Researcher: The target is a predicted nucleic-acid-binding protein with a Zn-ribbon, from Bordetella ansorpii.

Its sequence is: MSYDKPMPLIDVWNRPFWEACREGRLIAQKCLQSGEVWFPPAPISPVSRTEQWEWVHLSGMGRVASWVVFHKGYFKGFSAELPYVVAQIDLQEGPSLLSNLIDVEASEITTGMPVEVVFQNAAEGMLIPCFKKRKDAA

The starting minibinder is: GPHHMEIDADEETVKALAEYALEEMGEDSEAYQILKELLEMLENGEVTEAGMPAFLMALAKAIIEILQH

Here is the predicted structure of the unmutated complex.
């Protein structure tokens, strides 16, 4: 019984992000000049075009923007993942992240639906950020 | 509205959808290059069953970019 998500492509710029994921933390780069938080990891700030940035911790809170639902499994081990949902998540801190929505019926998904990060196992012991519907505390 | 797509189609139809997505994307897009490479590998029989999720993620990324324009 095991389906591990594919190993992410790791490079020198995104390695700290993936190391944080192993610890259950979501991080991103913040421009020291503009205050803008961006994703994916890059050598320089997209706004200032300088190396004046720092890693900051993210809440893991966001909202669904757009999504695709796959209803068929194209290989045997995938059926437990159906419906397989890929969504753009607009994070509270500003950047967007492409991820999976889990534990959700396709009919429940709406633009603006609140979500929160949950980390799932991937190959080689890696943890990958996925998102689940966020239940209101009220 | 055009905020999502639901796909309930066989592998050949999914490949055709990927070709359509590539035609709608700009060649300068990183998403274009990734999807193109994975589609070529899939068509050449070079993608294993384990590689199929990477293709679906790349296709979804392309579709989402198209939906946002």
């Amino acid at each position: 019984m095991s389906y591990d998500k594919p190993m992410p492509l790791i490079d020198v710029w995104n390695r700290p992000f993936w190391e944080a994921c192993r610890e259950g933390r979501l991080i991103a780069q913040k421009c020291l000049q503009s205050g803008e938080v961006w994703f994916p990891p890059a050598p320089i700030s997209p706004v200032s075009r300088t190396e004046q940035w720092e890693w900051v911790h993210l809440s893991g809170m966001g909202r669904v923007a757009s999504w695709v639902v796959f209803h068929k499994g194209y290989f045997k081990g995938f059926s437990a993942e159906l419906p397989y949902v890929v969504a753009q998540i607009d994070l509270q801190e500003g950047p967007s992240l492409l991820s999976n929505l889990i534990d959700v019926e396709a009919s429940e998904i709406t633009t603006g639906m609140p979500v929160e990060v949950v980390f799932q196992n991937a190959a080689e012991g890696m943890l990958i950020p996925c998102f689940k519907k966020r239940k209101d505390a009220a | 509205g055009p905020h999502h797509m639901e796909i309930d189609a066989d592998e050949e139809t999914v490949k055709a959808l990927a070709e359509y997505a590539l035609e709608e994307m700009g060649e300068d897009s990183e998403a274009y290059q990734i999807l193109k490479e994975l589609l070529e590998m899939l068509e050449n029989g070079e993608v294993t069953e384990a590689g199929m999720p990477a293709f679906l993620m790349a296709l979804a990324k392309a579709i989402i970019e198209i939906l946002q324009h």

What site does it occupy?

Modeller: All structures and outcomes here are computed, not measured, and real binding may differ. The binder's first strand pairs with target Trp67 to His71. Its third helix covers target Val68, Phe70 and Val86, beside an aromatic patch of Tyr74, Phe75 and Phe78. Each variant is compared with the parent sequence, the best binder so far, and only improvements carry forward.

Researcher: Binder Glu6 touches target Val69 and hydrogen-bonds to His71, while Ala60 sits against target Val68, Phe70 and Val86. Does binding rise after Glu6 to Leu and Ala60 to Ile?

Modeller: No, it is predicted to fall sharply, and no reliable arrangement emerges. Isoleucine may crowd the helix contact, but leucine also forfeits a hydrogen bond.

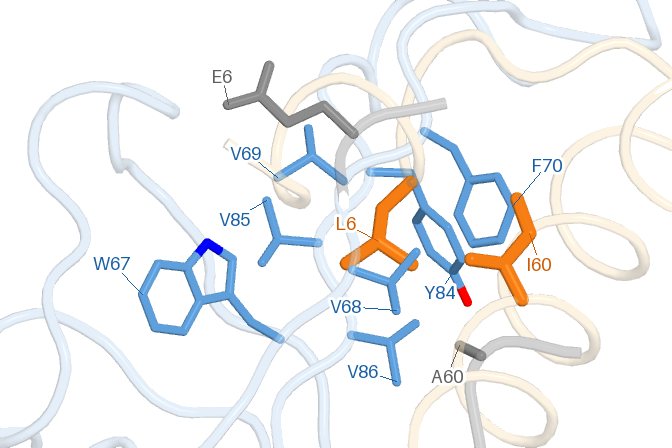
Ala60 to Ile and Glu6 to Leu near target Val68, Val69 and Phe70, with old side chains gray, new ones orange and target residues blue. The close-ups each come from a single predicted structure, whose polar contacts are dashed; a bond that most other predictions lack is treated as absent in the text.

Researcher: Loop residue Asp8 rests on target His71. Does Asp8 to Trp weaken binding?

Modeller: No, predicted binding looks unaffected. Tryptophan touches target His71 and Lys72, but contacts elsewhere come and go, perhaps cancelling out. Asp8 stays.

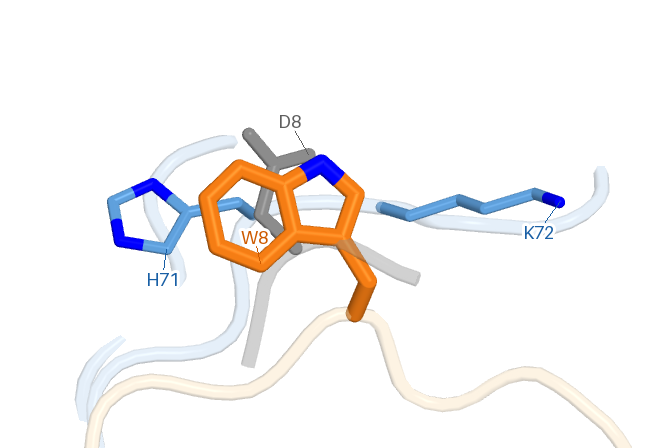
Asp8 to Trp beside target His71 and Lys72.

Researcher: Leu56, in the third helix, meets target Phe70, Tyr74 and Phe78. Does Leu56 to Phe make a weaker binder?

Modeller: Yes, weaker in the model. The ring adds target Phe75 and Tyr84, but binder Met52 loses Tyr74, suggesting the extra bulk disturbs neighbouring packing.

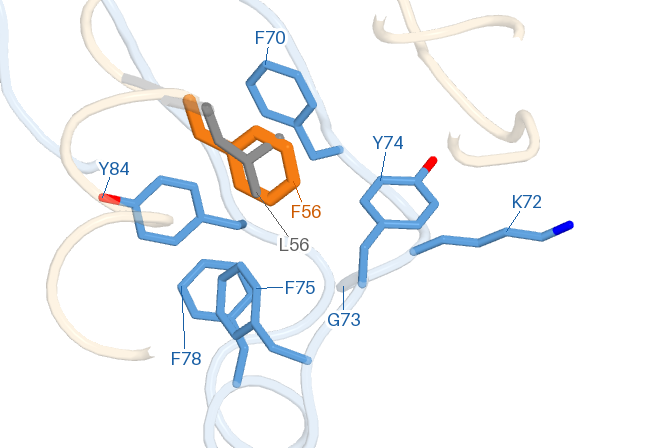
Leu56 to Phe among target Phe70, Tyr74, Phe75, Phe78 and Tyr84.

Researcher: First-helix Val14 touches target Tyr74, and third-helix Pro53 touches target Pro6 and Phe75. What would you anticipate from Val14 to Ala with Pro53 to Ser?

Modeller: A large predicted decline. Alanine still reaches Tyr74, while serine keeps Pro6, loses Phe75 and hydrogen-bonds to target Tyr84. Either mutation may sacrifice useful nonpolar packing.

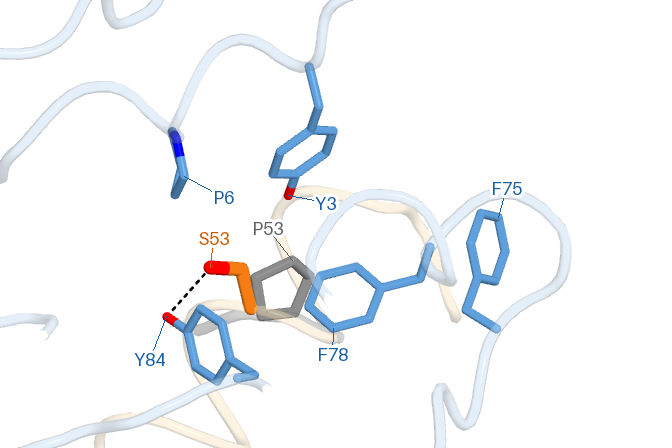
Pro53 to Ser near target Pro6, Phe75 and Tyr84.

Researcher: Binder Glu6 and Asp8 contact target His71, and Ala9 makes a backbone hydrogen bond to target Tyr74. Does binding rise after Glu6 to Asp, Asp8 to Tyr and Ala9 to Pro?

Modeller: No, modelled binding falls steeply. The binder sits differently, with Asp6 and Pro9 disengaged and Tyr8 grazing target Gln88, Asp90 and Ser96. No single mutation can be blamed.

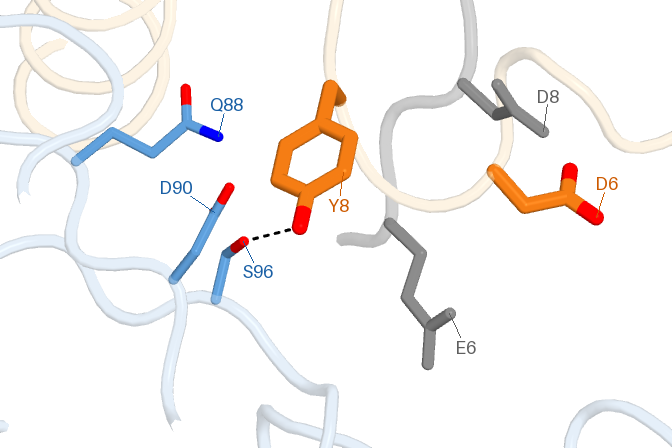
Asp8 to Tyr and Glu6 to Asp, with target Gln88, Asp90 and Ser96.

Researcher: Loop residue Asp10 brushes target Lys72 and Tyr74, Pro53 meets target Pro6 and Phe75, and Ile63 meets target Val68. Do Asp10 to Ser, Pro53 to Ala and Ile63 to Pro weaken binding?

Modeller: Yes, severely in the prediction, which finds no dependable placement. Proline lacks a backbone amide hydrogen and may break the third helix at position 63.

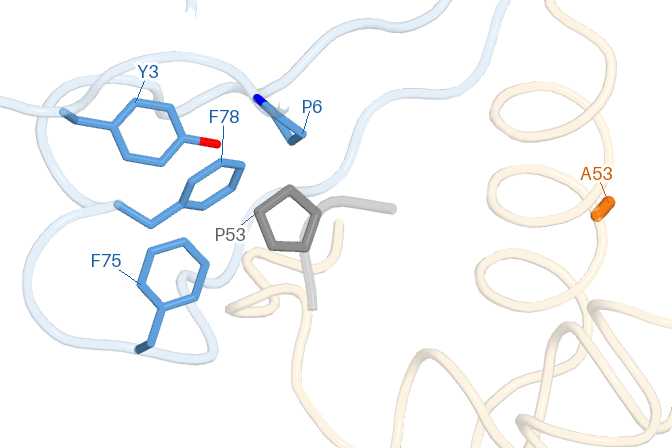
Pro53 to Ala near target Pro6 and Phe75.

Researcher: Binder Asp8 touches target His71, third-helix Glu49 touches target Phe75, and Ala60 faces the nonpolar strand surface. Do Asp8 to Tyr, Glu49 to Gln and Ala60 to Asn make a weaker binder?

Modeller: Yes, it is expected to be far weaker, with its position uncertain. One plausible cost is burying polar asparagine against target Val68, Phe70 and Val86.

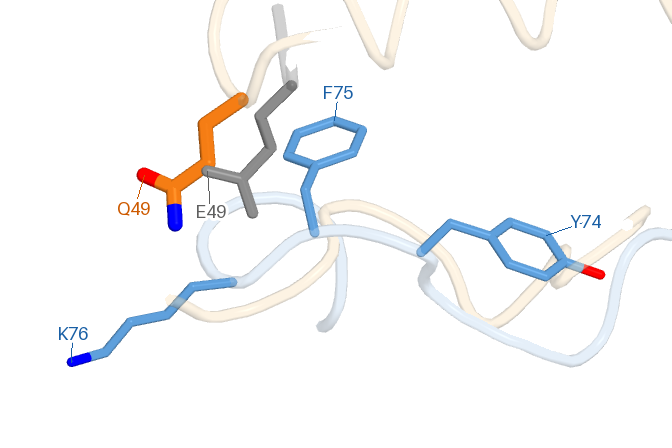
Glu49 to Gln near target Tyr74, Phe75 and Lys76.

Researcher: Binder Glu49 leans on target Phe75, and Leu67, at the helix's end, skims target Trp67. What would you expect from Glu49 to Lys with Leu67 to Pro?

Modeller: A decline in computed binding. Lysine keeps Phe75 and adds target Tyr3, but proline disengages and binder Ile64 loses target Ser66 and Trp67. The helix end may be distorted.

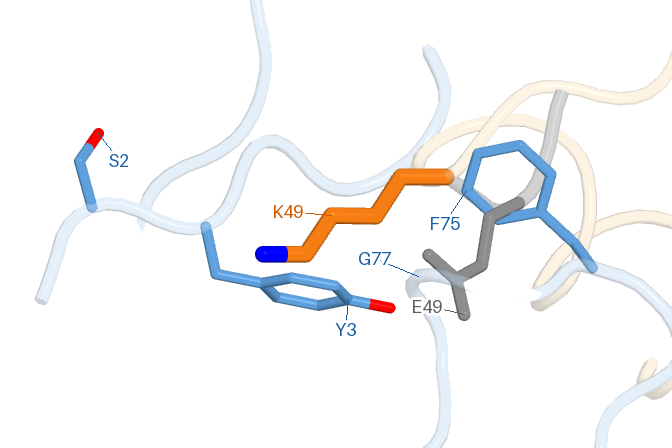
Glu49 to Lys near target Tyr3 and Phe75.

Researcher: Binder Ile64 lies against target Ser66, Trp67, Val68 and Ala87. With Glu6 on target His71 and Glu49 on target Phe75, does binding rise after Glu6 to Asp, Glu49 to Val and Ile64 to Val?

Modeller: No, it drops heavily in the model, leaving no trustworthy complex. All three side chains shorten, possibly loosening several contacts together.

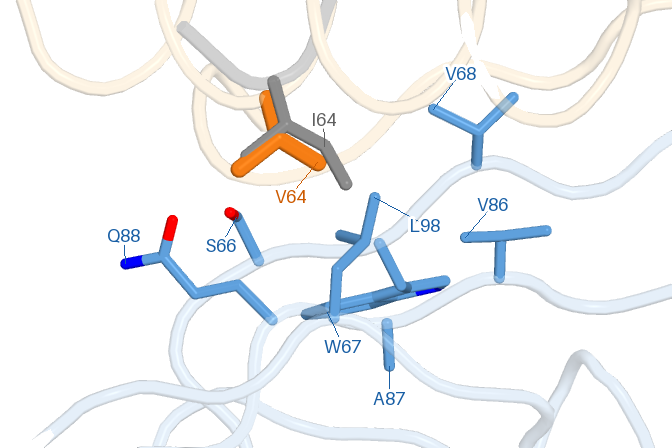
Ile64 to Val near target Ser66, Trp67, Val68 and Ala87.

Researcher: Binder Pro53 rests against target Pro6 and Phe75. Does Pro53 to Glu weaken binding?

Modeller: No, it is predicted to strengthen it. Glutamate hydrogen-bonds to target Tyr3 and Tyr84, forms a salt bridge with Lys5 and lies against Phe78. Its carboxylate apparently suits this polar rim of the aromatic patch. Glu53 joins the parent sequence.

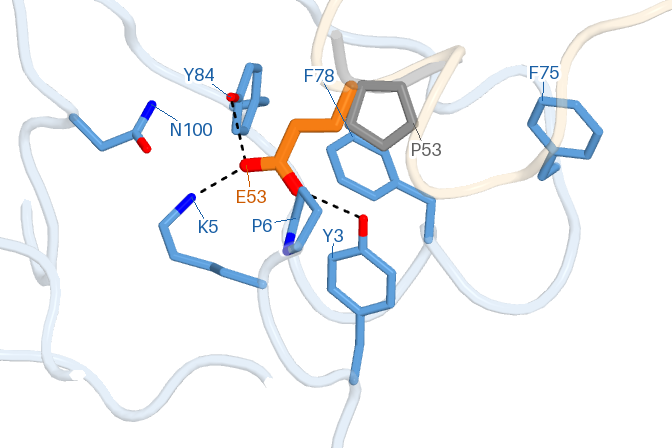
Pro53 to Glu among target Tyr3, Lys5, Phe78 and Tyr84.

Researcher: Neighbouring Met52 touches target Tyr74 and Phe75. Does Met52 to Glu make a weaker binder?

Modeller: Yes, predicted binding is weaker. Glutamate hydrogen-bonds to the backbone of both residues and adds target Gly73 and Phe78, but binder Glu49 loses Phe75. The new bonds may not repay the rearrangement and charge burial in this sequence.

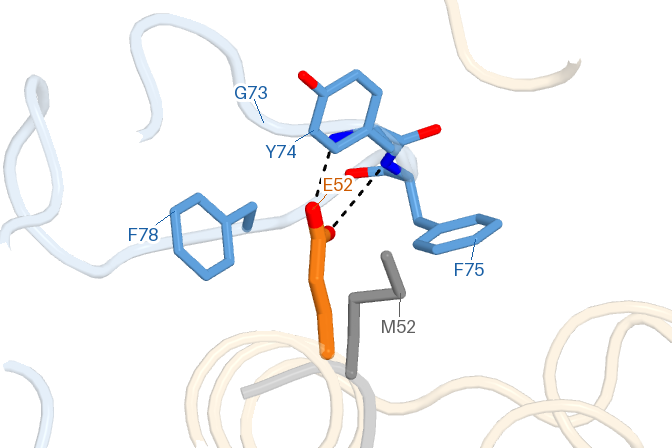
Met52 to Glu beside target Gly73, Tyr74, Phe75 and Phe78.

Researcher: Binder Leu56 now touches target Phe70, Tyr74, Phe78 and Tyr84, and Ala60 shares Phe70. What would you anticipate from Leu56 to Phe with Ala60 to Ile?

Modeller: A steep predicted decline, without a credible docking arrangement. Enlarging both residues probably overfills this face of the helix.

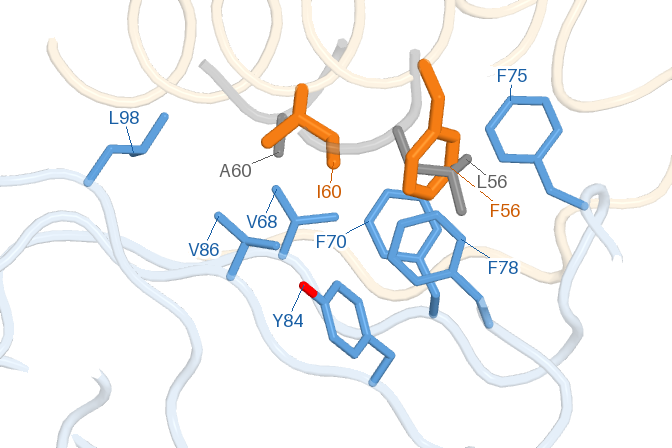
Leu56 to Phe and Ala60 to Ile near target Val68, Phe70, Phe78 and Val86.

Researcher: Binder Glu6 contacts target Val69 and His71, while Ile64 spans target Ser66 to Val68 and Ala87. Does binding rise after Glu6 to Arg and Ile64 to Leu?

Modeller: No, it is expected to fall greatly. Arginine still bonds to His71 but loses Val69, and leucine loses only Ala87. Binder His3 also loses a backbone bond to target Ser66. These modest changes hardly explain the size of the drop.

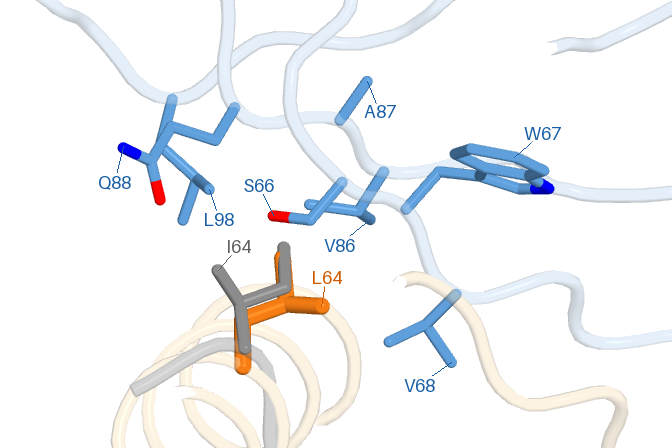
Ile64 to Leu near target Ser66, Trp67, Val68 and Ala87.

Researcher: First-helix Glu19 has no lasting target contact, and Met52 touches target Tyr74 and Phe75. Does Glu19 to Asp with Met52 to Glu weaken binding?

Modeller: No, modelled binding strengthens, and both enter the parent sequence. Glu52 again bonds to the Tyr74 and Phe75 backbone, and binder Leu42 gains Tyr74. Since Glu52 alone fares worse, Asp19 seems to matter, yet it stays off the target, so the contacts leave the reason unclear.

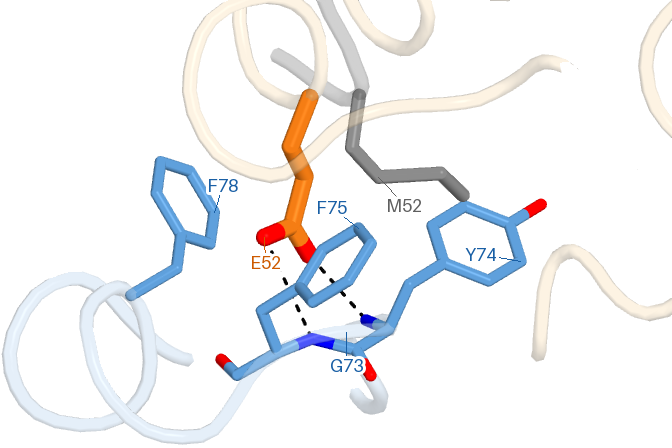
Met52 to Glu near target Gly73, Tyr74, Phe75 and Phe78.

Researcher: In the third helix, Met57 touches target Val86, Leu98 and Ser99, Leu59 touches target Phe70, and Lys61 shares Leu98. Do Met57 to Pro, Leu59 to Gly and Lys61 to Arg make a weaker binder?

Modeller: Yes, much weaker by prediction, with no settled placement. Proline and glycine both tend to destabilize helices, and here they would also remove nonpolar contacts.

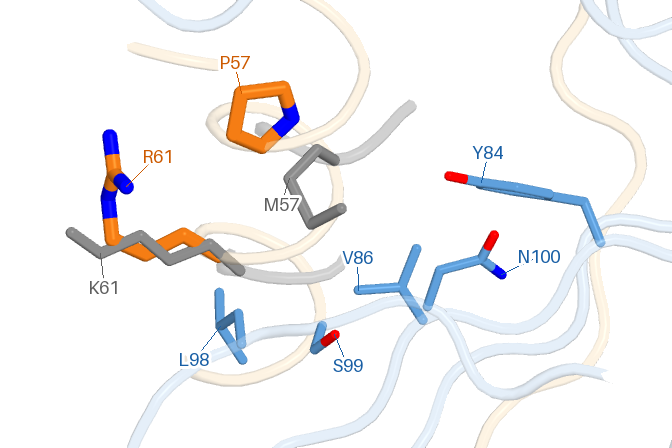
Met57 to Pro and Lys61 to Arg near target Val86, Leu98 and Ser99.

Researcher: Binder Ala9 now touches target Phe70 and bonds to Tyr74. Thr13 and Glu40, in the first and second helices, make no stable target contact. What would you expect from Ala9 to Pro, Thr13 to Asn and Glu40 to Ser?

Modeller: A predicted improvement, so all three carry forward. Proline keeps alanine's contacts and adds packing against target Lys72 and Tyr74. It may stiffen the loop usefully, though its contribution is not isolated.

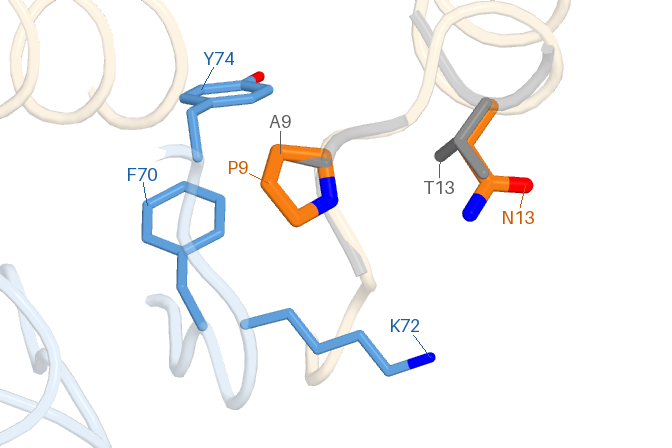
Ala9 to Pro and Thr13 to Asn, with target Phe70, Lys72 and Tyr74.

Researcher: Binder His3 bonds to target Ser66 and Trp67, Ile7 contacts target Val69 and Phe70, and Glu53 holds target Tyr3, Lys5 and Tyr84. Does binding rise after His3 to Gln, Ile7 to Val and Glu53 to Trp?

Modeller: No, computed binding falls. Strand pairing survives and tryptophan bonds to Tyr84, but the Lys5 salt bridge and Tyr3 hydrogen bond disappear, which is the likeliest cost.

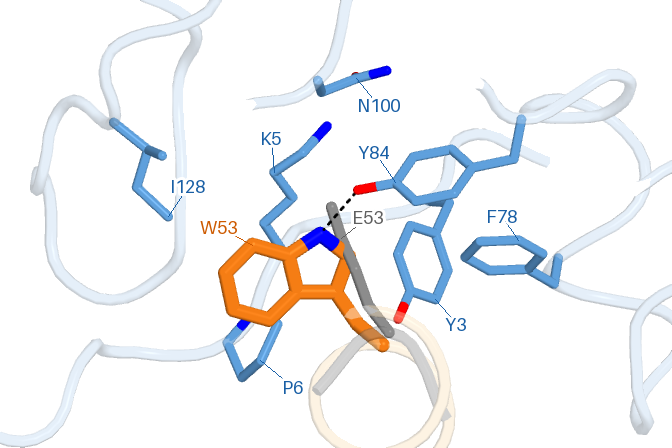
Glu53 to Trp among target Tyr3, Lys5, Pro6 and Tyr84.

Researcher: Binder Glu53 pairs with target Lys5, Leu59 touches target Phe70, and Ile64 meets target Ser66, Val68 and Gln88. Do Glu53 to Lys, Leu59 to Ile and Ile64 to Leu weaken binding?

Modeller: Yes, the model says they do. Lysine pairs with target Glu81 instead, Ile59 keeps Phe70, and Leu64 trades Gln88 for target Trp67. The new salt bridge may not replace glutamate's network, though the other mutations could contribute.

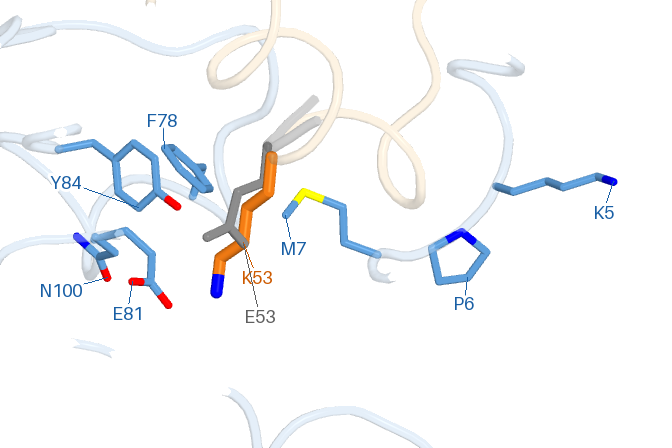
Glu53 to Lys near target Lys5, Phe78, Glu81 and Tyr84.

Researcher: Binder Glu49 touches target Phe75, and Glu52 bonds to the backbone of target Tyr74 and Phe75. What would you anticipate from Glu49 to Ala with Glu52 to Ile?

Modeller: A large decline in expected binding. Alanine shifts to target Tyr3, and isoleucine touches target Phe75, Gly77 and Phe78 without those bonds. Binder Pro9 also loses its bond to Tyr74, suggesting a looser hold on that loop.

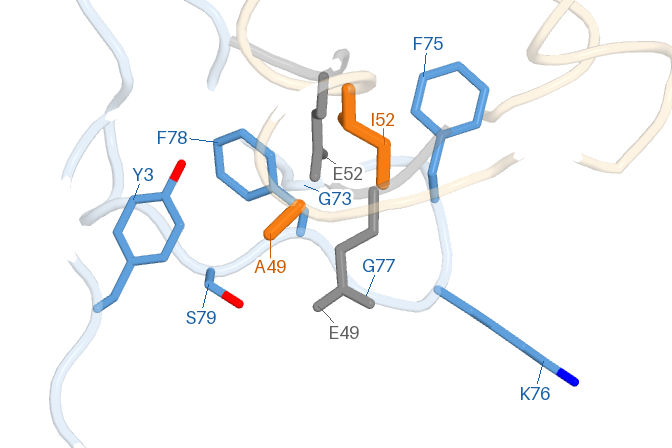
Glu52 to Ile and Glu49 to Ala near target Tyr3, Phe75, Gly77 and Phe78.

Researcher: Which design is best overall?

Modeller: The one combining Ala9 to Pro, Thr13 to Asn, Glu19 to Asp, Glu40 to Ser, Met52 to Glu and Pro53 to Glu. It is predicted to bind far better than the start, with a confidently modelled interface.

Its sequence is: GPHHMEIDPDEENVKALADYALEEMGEDSEAYQILKELLSMLENGEVTEAGEEAFLMALAKAIIEILQH

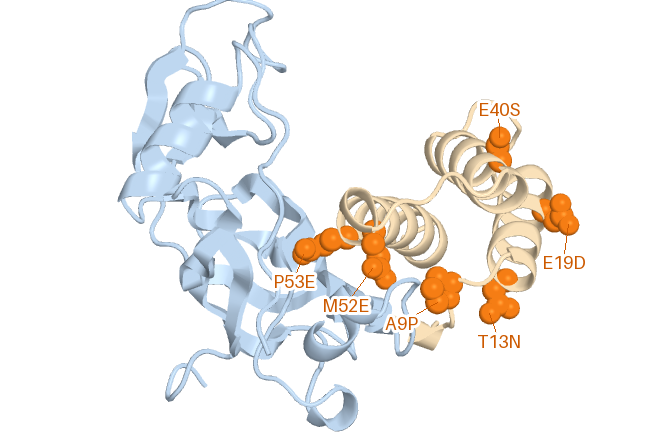
The final complex, with the target pale blue, the binder pale orange and side chains that differ from the start as orange spheres.

Researcher: What does this target want from a binder?

Modeller: The predictions favor a strand paired with target Trp67 and Val69, and an unbroken helix across target Val68, Phe70 and Val86. On that helix they prefer leucine to phenylalanine at 56 and, judging from combined mutations, small alanine at 60 and isoleucine at 64.

The clearest predicted gain is glutamate at binder position 53, facing target Tyr3, Lys5 and Tyr84. Binder Glu52 and Pro9 suit the target's Tyr74 loop, but each appears in both better and worse variants, so context matters.

The predictions argue for keeping binder Glu6, and against proline in the middle or end of the third helix, bulk at 56 and 60, and giving up the acid at 53.